The target is a CopG-like ribbon-helix-helix domain-containing protein from Cyanobacteriota: MEINATSCNSPVARPRVTVYFSEEIYRYLVERADRELRTVANLVEYLVVQSVQQQQSEQQKPQQKPQE

The starting design is an 82-residue minibinder: PSQEEVNREASEGIERAARRLGISVAEASALLMGLAPEELSPEEARRLLALSDEEIQRLARETGENFAIVDGRAFRLVPKPS

Co-folded model of the target and the binder:
């Protein structure tokens, strides 16, 4: 009875991602980052985190105040 | 700022968010703009990965599509079906 495939616990190399945006998304990110005085990296991180938090909140809509 | 610089900075932000949230980088890349990742076929991926960064960027601009390459795997970022 043995352990499964992901038994290799070597240091997880951070996945390398390279994104290639259309001009529309490129312009949006540049303009918003500039308007909010933040780097593109900071803005992107925020947007992804916010998107996930929004989805999690929707899935677990705790009723704030059930009356009746 | 150049397109390449913006793409690089966005990649950094995506990696940070994926690490914080415990999700894949491909999923994080798509969530940035409310998209979903669609993995390219092996043939399409091989062709895309053989291109230079400038060639991939030109393709994205000409087609209006967004691409992500994560750990040697190529994805197209597509609108979520409604």
């Amino acid at each position: 009875m043995e352990i499964n495939a992901t038994s290799c616990n070597s240091p997880v190399a951070r996945p390398r991602v390279t994104v290639y945006f259309s001009e529309e998304i490129y312009r949006y990110l540049v303009e918003r980052a500039d308007r909010e005085l933040r780097t593109v990296a900071n803005l992107v991180e925020y947007l992804v985190v916010q998107s996930v938090q929004q989805q999690q909140s929707e899935q677990q809509k705790p009723q704030q105040k059930p009356q009746e | 700022p150049s397109q390449e610089e913006v793409n690089r900075e966005a990649s950094e932000g995506i990696e940070r968010a994926a690490r914080r949230l415990g999700i894949s980088v491909a999923e994080a890349s798509a969530l940035l703009m409310g998209l979903a990742p669609e993995e390219l076929s092996p043939e399409e991926a091989r062709r895309l990965l053989a291109l230079s960064d400038e060639e991939i960027q030109r393709l994205a601009r000409e087609t209006g599509e967004n691409f992500a390459i994560v750990d040697g795997r190529a994805f197209r970022l597509v609108p979520k079906p409604s």

The site combines a target strand, Val17 to Tyr20, its flanking loops, and helices bearing Tyr26, Val44 and Val48. All structures and outcomes here are computed predictions, untested by experiment. Each candidate mutates the template, the best binder so far. Mutated residues are the binder's, and the residues they touch are the target's.

Problem: Gln3 hydrogen-bonds to the Phe21 backbone and touches Tyr26, Glu12 grazes Ala41, and Met33 meets target Ile25 and Tyr28. What do Gln3Tyr, Glu12Met and Met33Trp do?

Solution: Predicted affinity rises, and this becomes the template. Tyr3 trades the hydrogen bond for contact with Glu23, Met12 stays peripheral, and Trp33 adds Glu24. Broader aromatic surfaces may help, though no mutation is isolated.

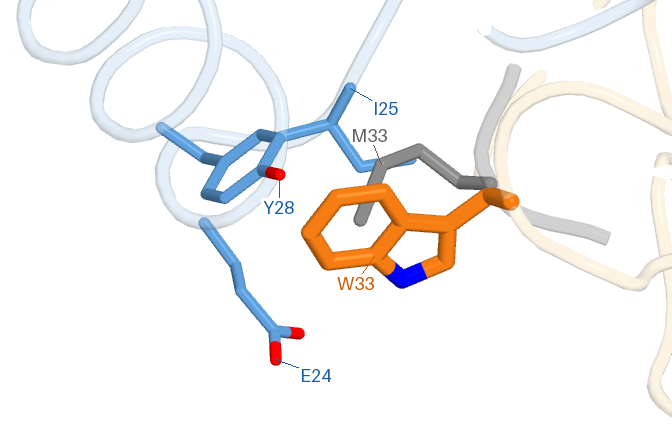
Met33Trp, old side chain gray and new orange, with target Glu24, Ile25 and Tyr28 in blue. Each close-up shows one of several predicted models, with close polar atoms joined by dashes; only those that persist from model to model count as bonds in the text.

Problem: Ser11 bonds to the Val17 backbone, Val25 touches Val17, and Ala68 brushes Thr18 and Val19. How do Ser11Arg, Val25Arg and Ala68Val fare?

Solution: Predicted affinity falls sharply. Val68 meets Val19 and both arginines touch Val17, but the serine's bond disappears. Two long, charged side chains probably suit this small hydrophobic patch poorly.

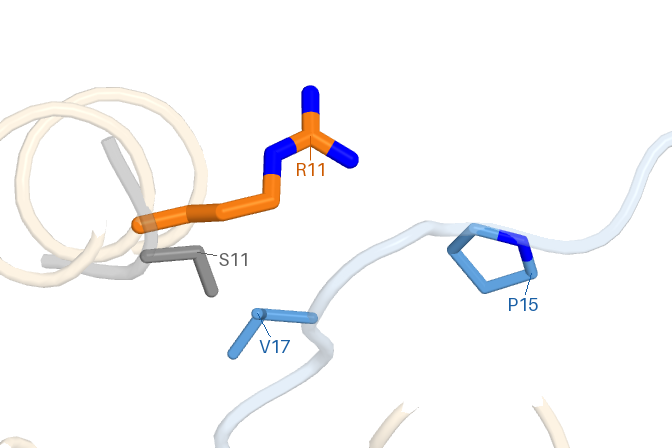
Ser11Arg near target Pro15 and Val17, with the old binder overlaid on the new pose.

Problem: Leu31 bonds through its backbone to Ser51, while Phe67 and Ile69 pair with the target strand and touch Tyr20. What follows from Leu31Met, Phe67Tyr and Ile69Gln?

Solution: The candidate is less likely to bind, by the model. Met31 lies against Ser51, Val52 and Gln55, strand pairing survives, and Gln69 adds a hydrogen bond to Tyr20. That bond may not repay the loss of a hydrophobic side chain.

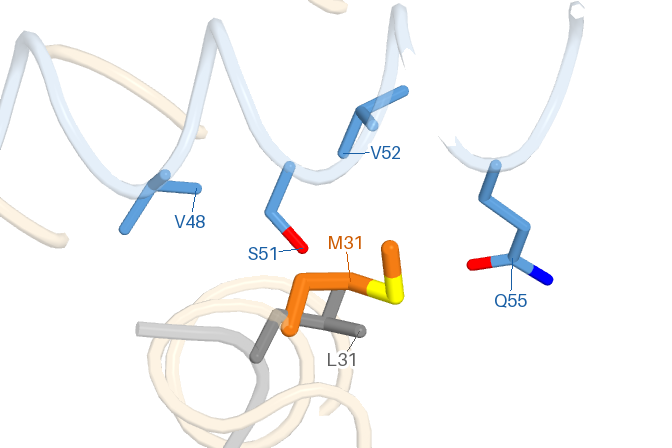
Leu31Met beside target Val48, Ser51, Val52 and Gln55.

Problem: From the same contacts with Ser51 and the strand, what about only Leu31Met and Ile69Gln?

Solution: Predicted affinity falls steeply. Both new residues repeat their contacts from the previous candidate. Tyr67 therefore seems to soften the loss there, although its contacts do not show why.

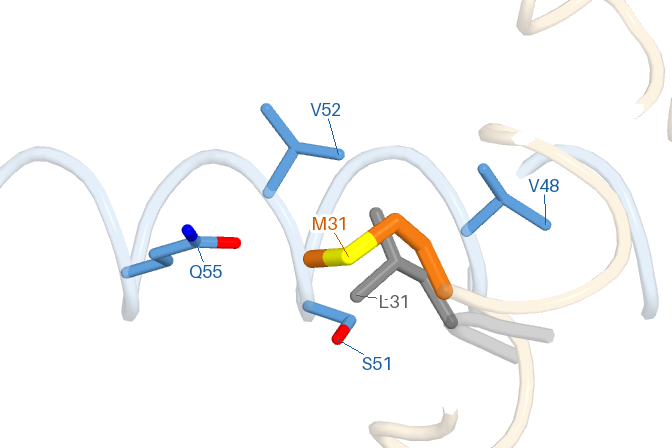
Leu31Met with target Ser51, Val52 and Gln55.

Problem: Leu21 rests on Val48, Val49 and Val52, Ile56 touches Tyr20, and Lys80 grazes Gln55. Where do Leu21Ile, Ile56Trp and Lys80Glu lead?

Solution: By the model, binding is much less likely. Ile21 and Trp56 keep the same partners, while Glu80 has no steady one. Binder Pro1 loses its bond to Tyr26, but the contacts leave so large a drop unexplained.

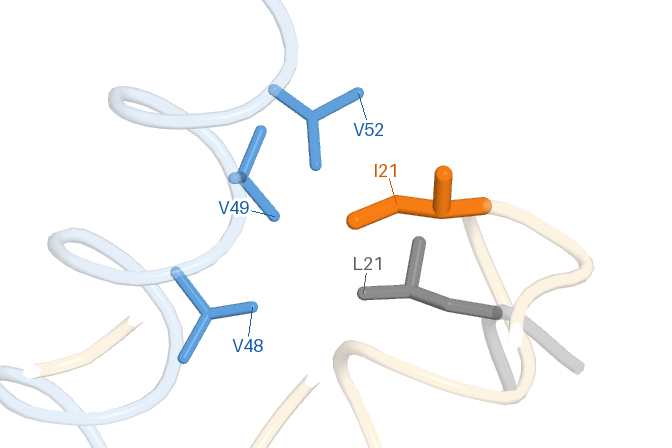
Leu21Ile against target Val48, Val49 and Val52.

Problem: Tyr3 touches Glu23 and Tyr26, Asn7 bonds to the Val19 backbone, and Lys80 skims Gln55. What comes of Tyr3Gln, Asn7Ala and Lys80Arg?

Solution: Predicted affinity is about level, and the template stays. Gln3 and Ala7 both touch Tyr26, and Arg80 remains marginal. The bond from Asn7 may be dispensable, or its loss may be offset.

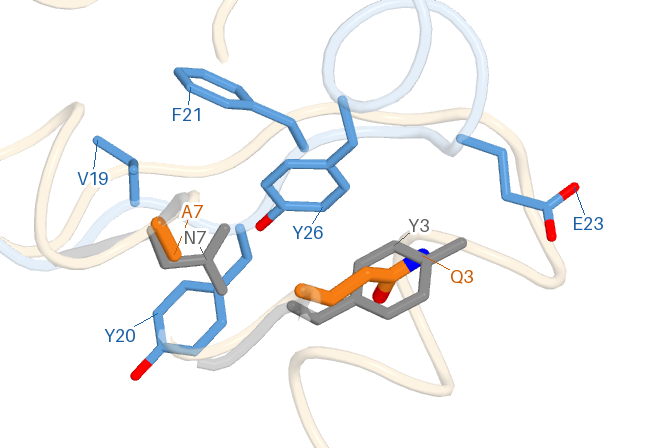
Asn7Ala and Tyr3Gln near target Val19, Glu23 and Tyr26.

Problem: Trp33 covers target Glu24, Ile25 and Tyr28, while Ala28 just reaches Val48 and Leu77 grazes Phe21. What happens with Ala28Ser, Trp33Phe and Leu77Val?

Solution: Predicted affinity falls. Phe33 leaves the helix for Phe21, Ser28 remains marginal, and Val77 has no lasting contact. Uncovering the helix is a plausible cost.

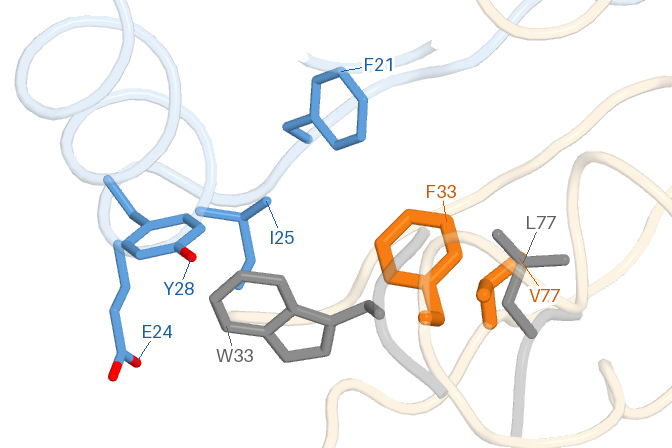
Trp33Phe and Leu77Val with target Phe21, Glu24, Ile25 and Tyr28.

Problem: Ser2 grazes Tyr26, Val6 rests on it, and Ala10 lightly meets Val19, Phe21, Val40 and Val44. How do Ser2Thr, Val6Thr and Ala10Gly compare?

Solution: The model finds binding far less likely. Thr2 changes little, Thr6 adds Val40, and Gly10 loses Val19. Threonine and especially glycine are poor helix formers, so the binder's first helix may suffer.

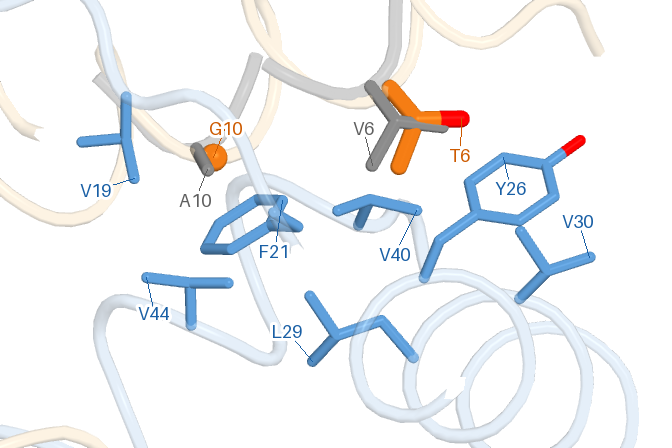
Val6Thr and Ala10Gly among target Val19, Phe21, Tyr26, Val40 and Val44.

Problem: Tyr3 meets Glu23 and Tyr26, Leu31 bonds to Ser51, and Ala68 brushes Thr18 and Val19. What if Tyr3Gln, Leu31Met and Ala68Val come together?

Solution: Predicted affinity rises, and all three enter the template. Gln3 regains the Phe21 backbone bond, Met31 lies along Ser51, Val52 and Gln55, and Val68 meets Val19. Fuller packing may help. Suspicion for the earlier losses now shifts toward Gln69 and the two arginines.

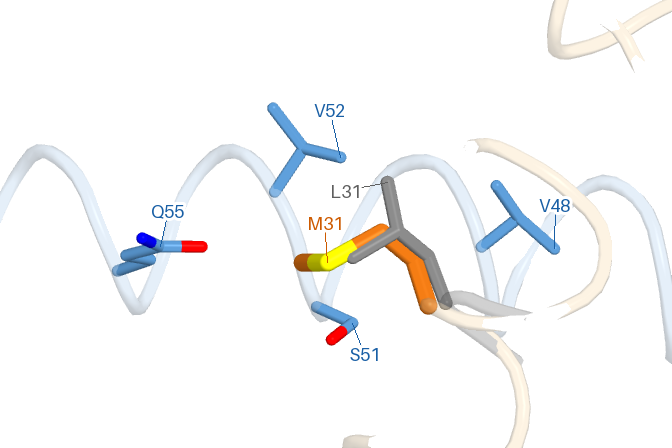
Leu31Met alongside target Val48, Ser51, Val52 and Gln55.

Problem: Glu15 and Val25 both touch Val17. What is the effect of Glu15Lys and Val25Ile?

Solution: This candidate is more likely to bind, by the model, and becomes the template. Both residues keep Val17, and binder Ile25 also reaches Pro15. The extra hydrophobic contact may help, as may the charge reversal.

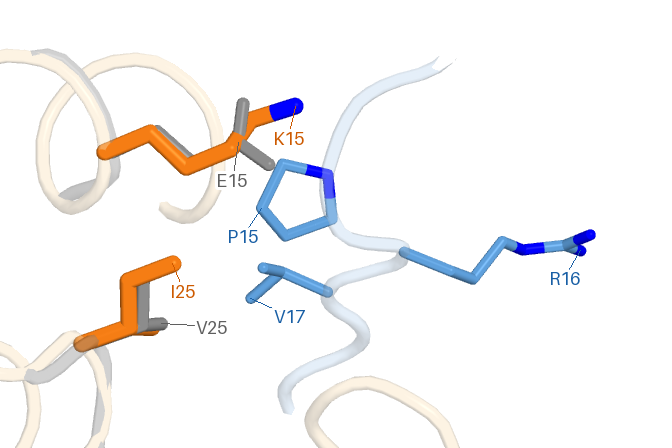
Glu15Lys and Val25Ile beside target Pro15, Arg16 and Val17.

Problem: Ile14 touches Val44, Leu21 meets Val49 and Val52, and Phe67 lies against Tyr20. What do Ile14Val, Leu21Ala and Phe67Val bring?

Solution: A large fall in predicted affinity follows. Val14 hardly reaches Val44 and Ala21 loses Val49, though Val67 retains Tyr20. The smaller side chains probably leave hydrophobic space unfilled.

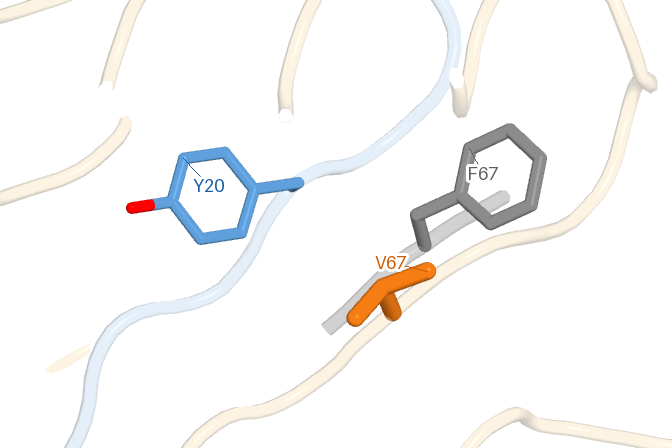
Phe67Val next to target Tyr20.

Problem: Binder Ile25 touches Pro15 and Val17, Trp33 covers target Glu24, Ile25 and Tyr28, and Phe67 meets Tyr20. What about Ile25Pro, Trp33Pro and Phe67Tyr?

Solution: Binding becomes less likely in the model. Pro25 loses Pro15, Pro33 touches only Leu47, and Tyr67 keeps Tyr20. Proline offers less reach and lacks a backbone NH, so both packing and the binder's second helix may suffer.

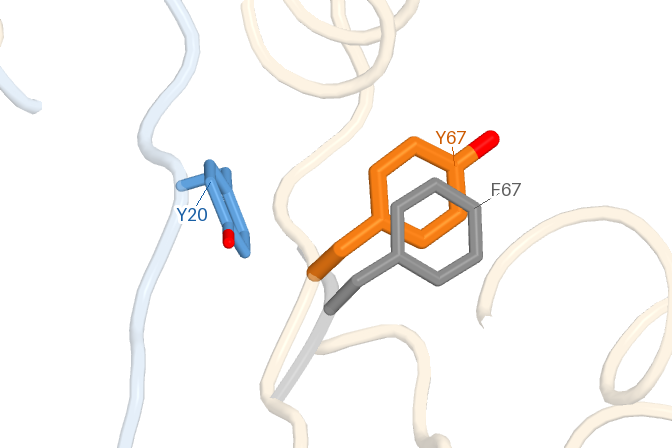
Phe67Tyr next to target Tyr20.

Problem: Val6 touches Tyr26 and Leu29, Ile14 meets Val44, and Val70 skims target Arg16 and Val17. How do Val6Ala, Ile14Phe and Val70Asp fare?

Solution: Predicted affinity falls heavily. Phe14 adds Val19, Phe21 and Val48, Ala6 loses Leu29, and Asp70 only grazes Val17. Binder Ala10 also loses Phe21, so the new ring may crowd its neighbors. A charge near Val17 could add to the cost.

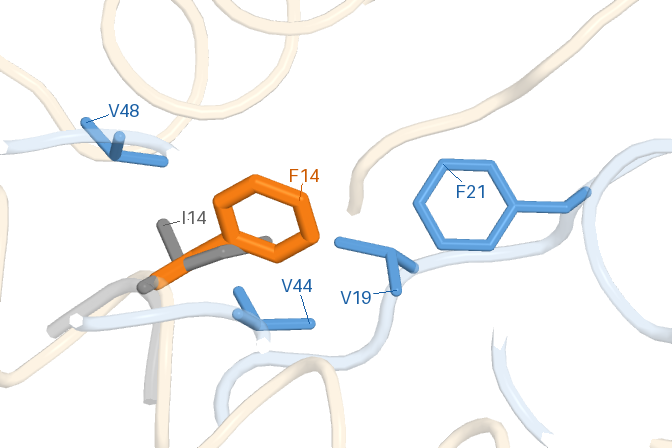
Ile14Phe among target Val19, Phe21, Val44 and Val48.

Problem: Gly13 sits lightly by Ala41, Val44 and Glu45, binder Arg16 touches Glu45, and Arg61 forms a salt bridge with Glu23. What follows from Gly13Asp, Arg16Trp and Arg61Lys?

Solution: The candidate is far less likely to bind, by the model. Asp13 meets Glu45 and bonds to its backbone, Trp16 moves onto Val48, Val49 and Val52, and Lys61 touches Glu23 without the bridge. Charge matching probably worsens at both glutamates.

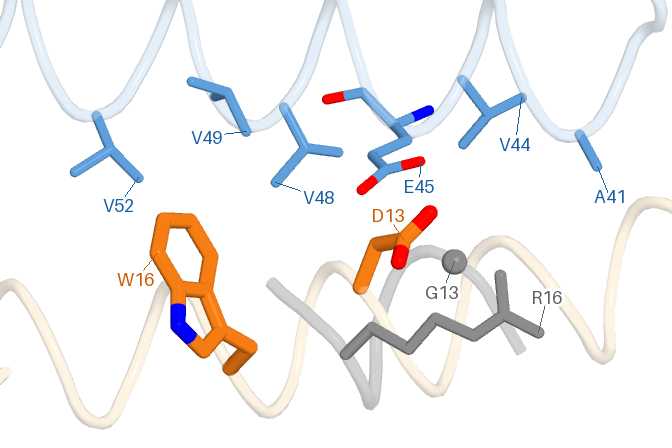
Gly13Asp and Arg16Trp along target Glu45, Val48, Val49 and Val52.

Problem: Pro1 bonds to Tyr26 and touches Val30, Gln57 bonds to the Phe21 backbone, and Asn66 bonds to Ser22. Where do Pro1Met, Gln57Phe and Asn66Phe lead?

Solution: Predicted affinity falls a long way. All those hydrogen bonds vanish. Phe57 meets Tyr20 and Tyr26, and Phe66 meets target Phe21 and Ile25, but rings apparently cannot replace the polar anchors.

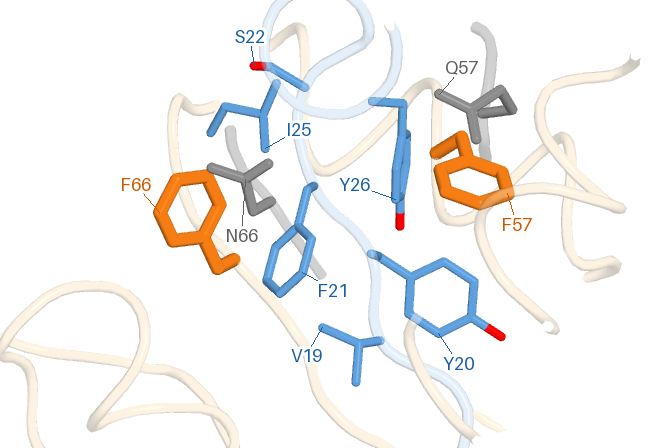
Asn66Phe and Gln57Phe with target Tyr20, Phe21, Ser22, Ile25 and Tyr26.

Problem: Met12 touches Ala41, Lys15 meets Val17, and Trp33 covers target Glu24, Ile25 and Tyr28. What comes of Met12Glu, Lys15Glu and Trp33Pro?

Solution: Predicted affinity falls. Glu12 only grazes Ala41, Glu15 adds a bond to the backbone of target Arg16, and Pro33 again touches only Leu47. Every candidate that removes Trp33 falls, suggesting its coverage matters.

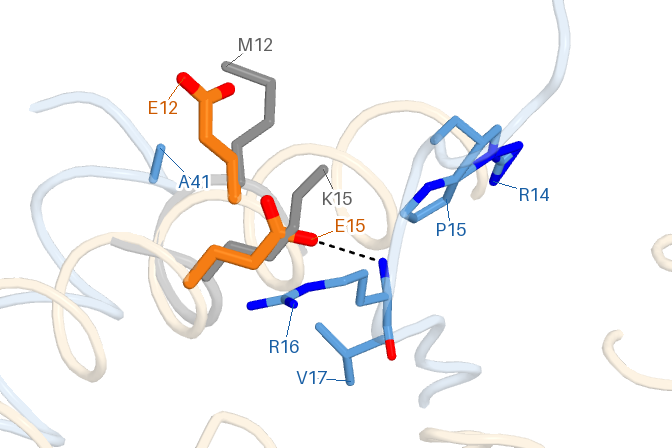
Lys15Glu and Met12Glu near target Arg16, Val17 and Ala41.

Problem: Lys15 touches Val17, Asn66 bonds to Ser22, and Asp71 meets Pro15 and bonds to target Arg16. What do Lys15Arg, Asn66His and Asp71Glu do?

Solution: The model makes binding much less likely. Arg15 has no steady partner, His66 adds target Ile25 but loses the Ser22 side-chain bond, and Glu71 keeps only backbone pairing. Exact length and geometry seem to matter even when chemistry is similar.

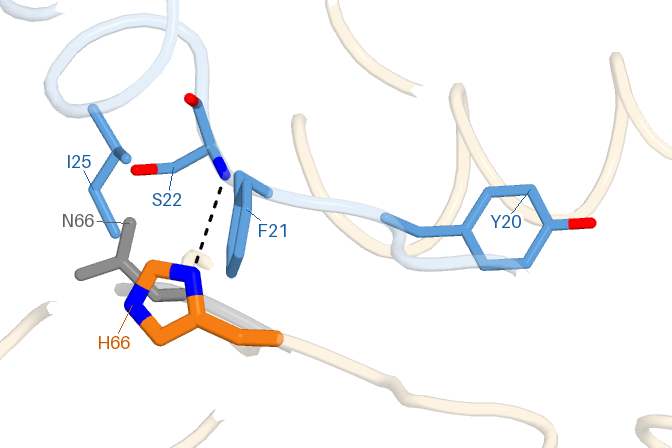
Asn66His beside target Phe21, Ser22 and Ile25.

Problem: Ala10 and Leu32 touch Phe21 and Val44, Leu32 also meets Leu47 and Val48, and Phe67 rests on Tyr20. What happens with Ala10Val, Leu32Tyr and Phe67Met?

Solution: Predicted affinity falls sharply. Val10 adds Val19 and Tyr26, Tyr32 bonds to Tyr28 but retains only Leu47, and Met67 keeps just backbone pairing. Lost hydrophobic packing likely outweighs the gains.

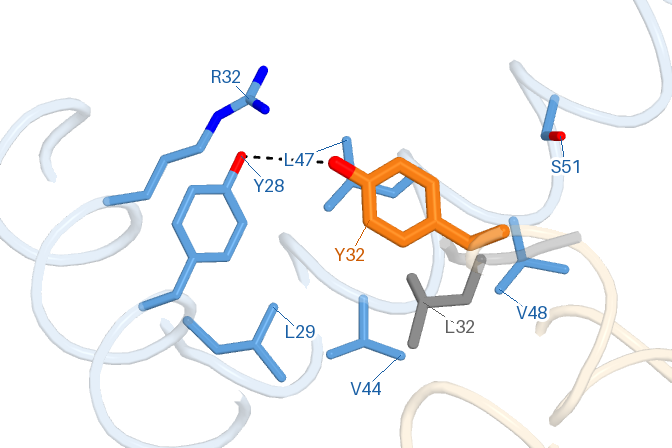
Leu32Tyr among target Tyr28, Val44, Leu47 and Val48.

The best design carries Glu12Met, Glu15Lys, Val25Ile, Leu31Met, Met33Trp and Ala68Val, with predicted affinity far above the start: PSQEEVNREASMGIKRAARRLGISIAEASAMLWGLAPEELSPEEARRLLALSDEEIQRLARETGENFVIVDGRAFRLVPKPS

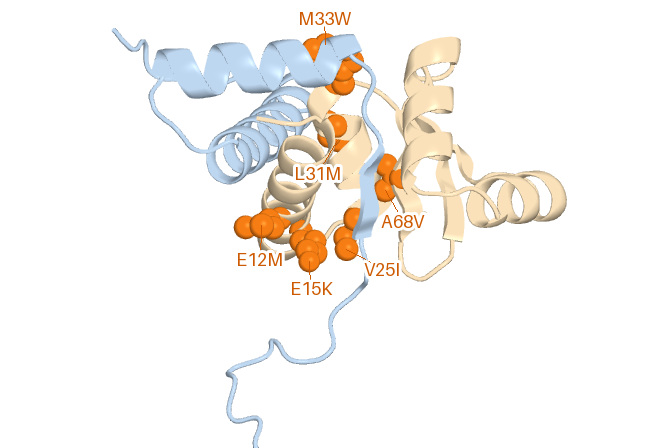
The final complex, target pale blue and binder pale orange, with side chains that differ from the start as orange spheres.

What does this target want? The predictions favor backbone pairing along its strand through binder residues 67, 69 and 71, with an aromatic residue at 67 and a hydrophobic one at 69 against target Tyr20, and Val68 against Val19. They favor binder Ile25 by Pro15 and Val17, and hydrophobic Val6, Ile14, Leu21, Met31, Leu32 and Trp33 on the target helices. Binder Gln57, Asn66 and Asp71 supply hydrogen bonds to the loops, while Arg20 and Arg61 pair with target Glu45 and Glu23.

Because mutations come in groups, these preferences are inferences. The predictions argue against shrinking or overfilling the hydrophobic contacts, crowding arginines around target Val17, placing an acid beside Glu45, replacing polar anchors with rings, and introducing proline or glycine into the binder's helices.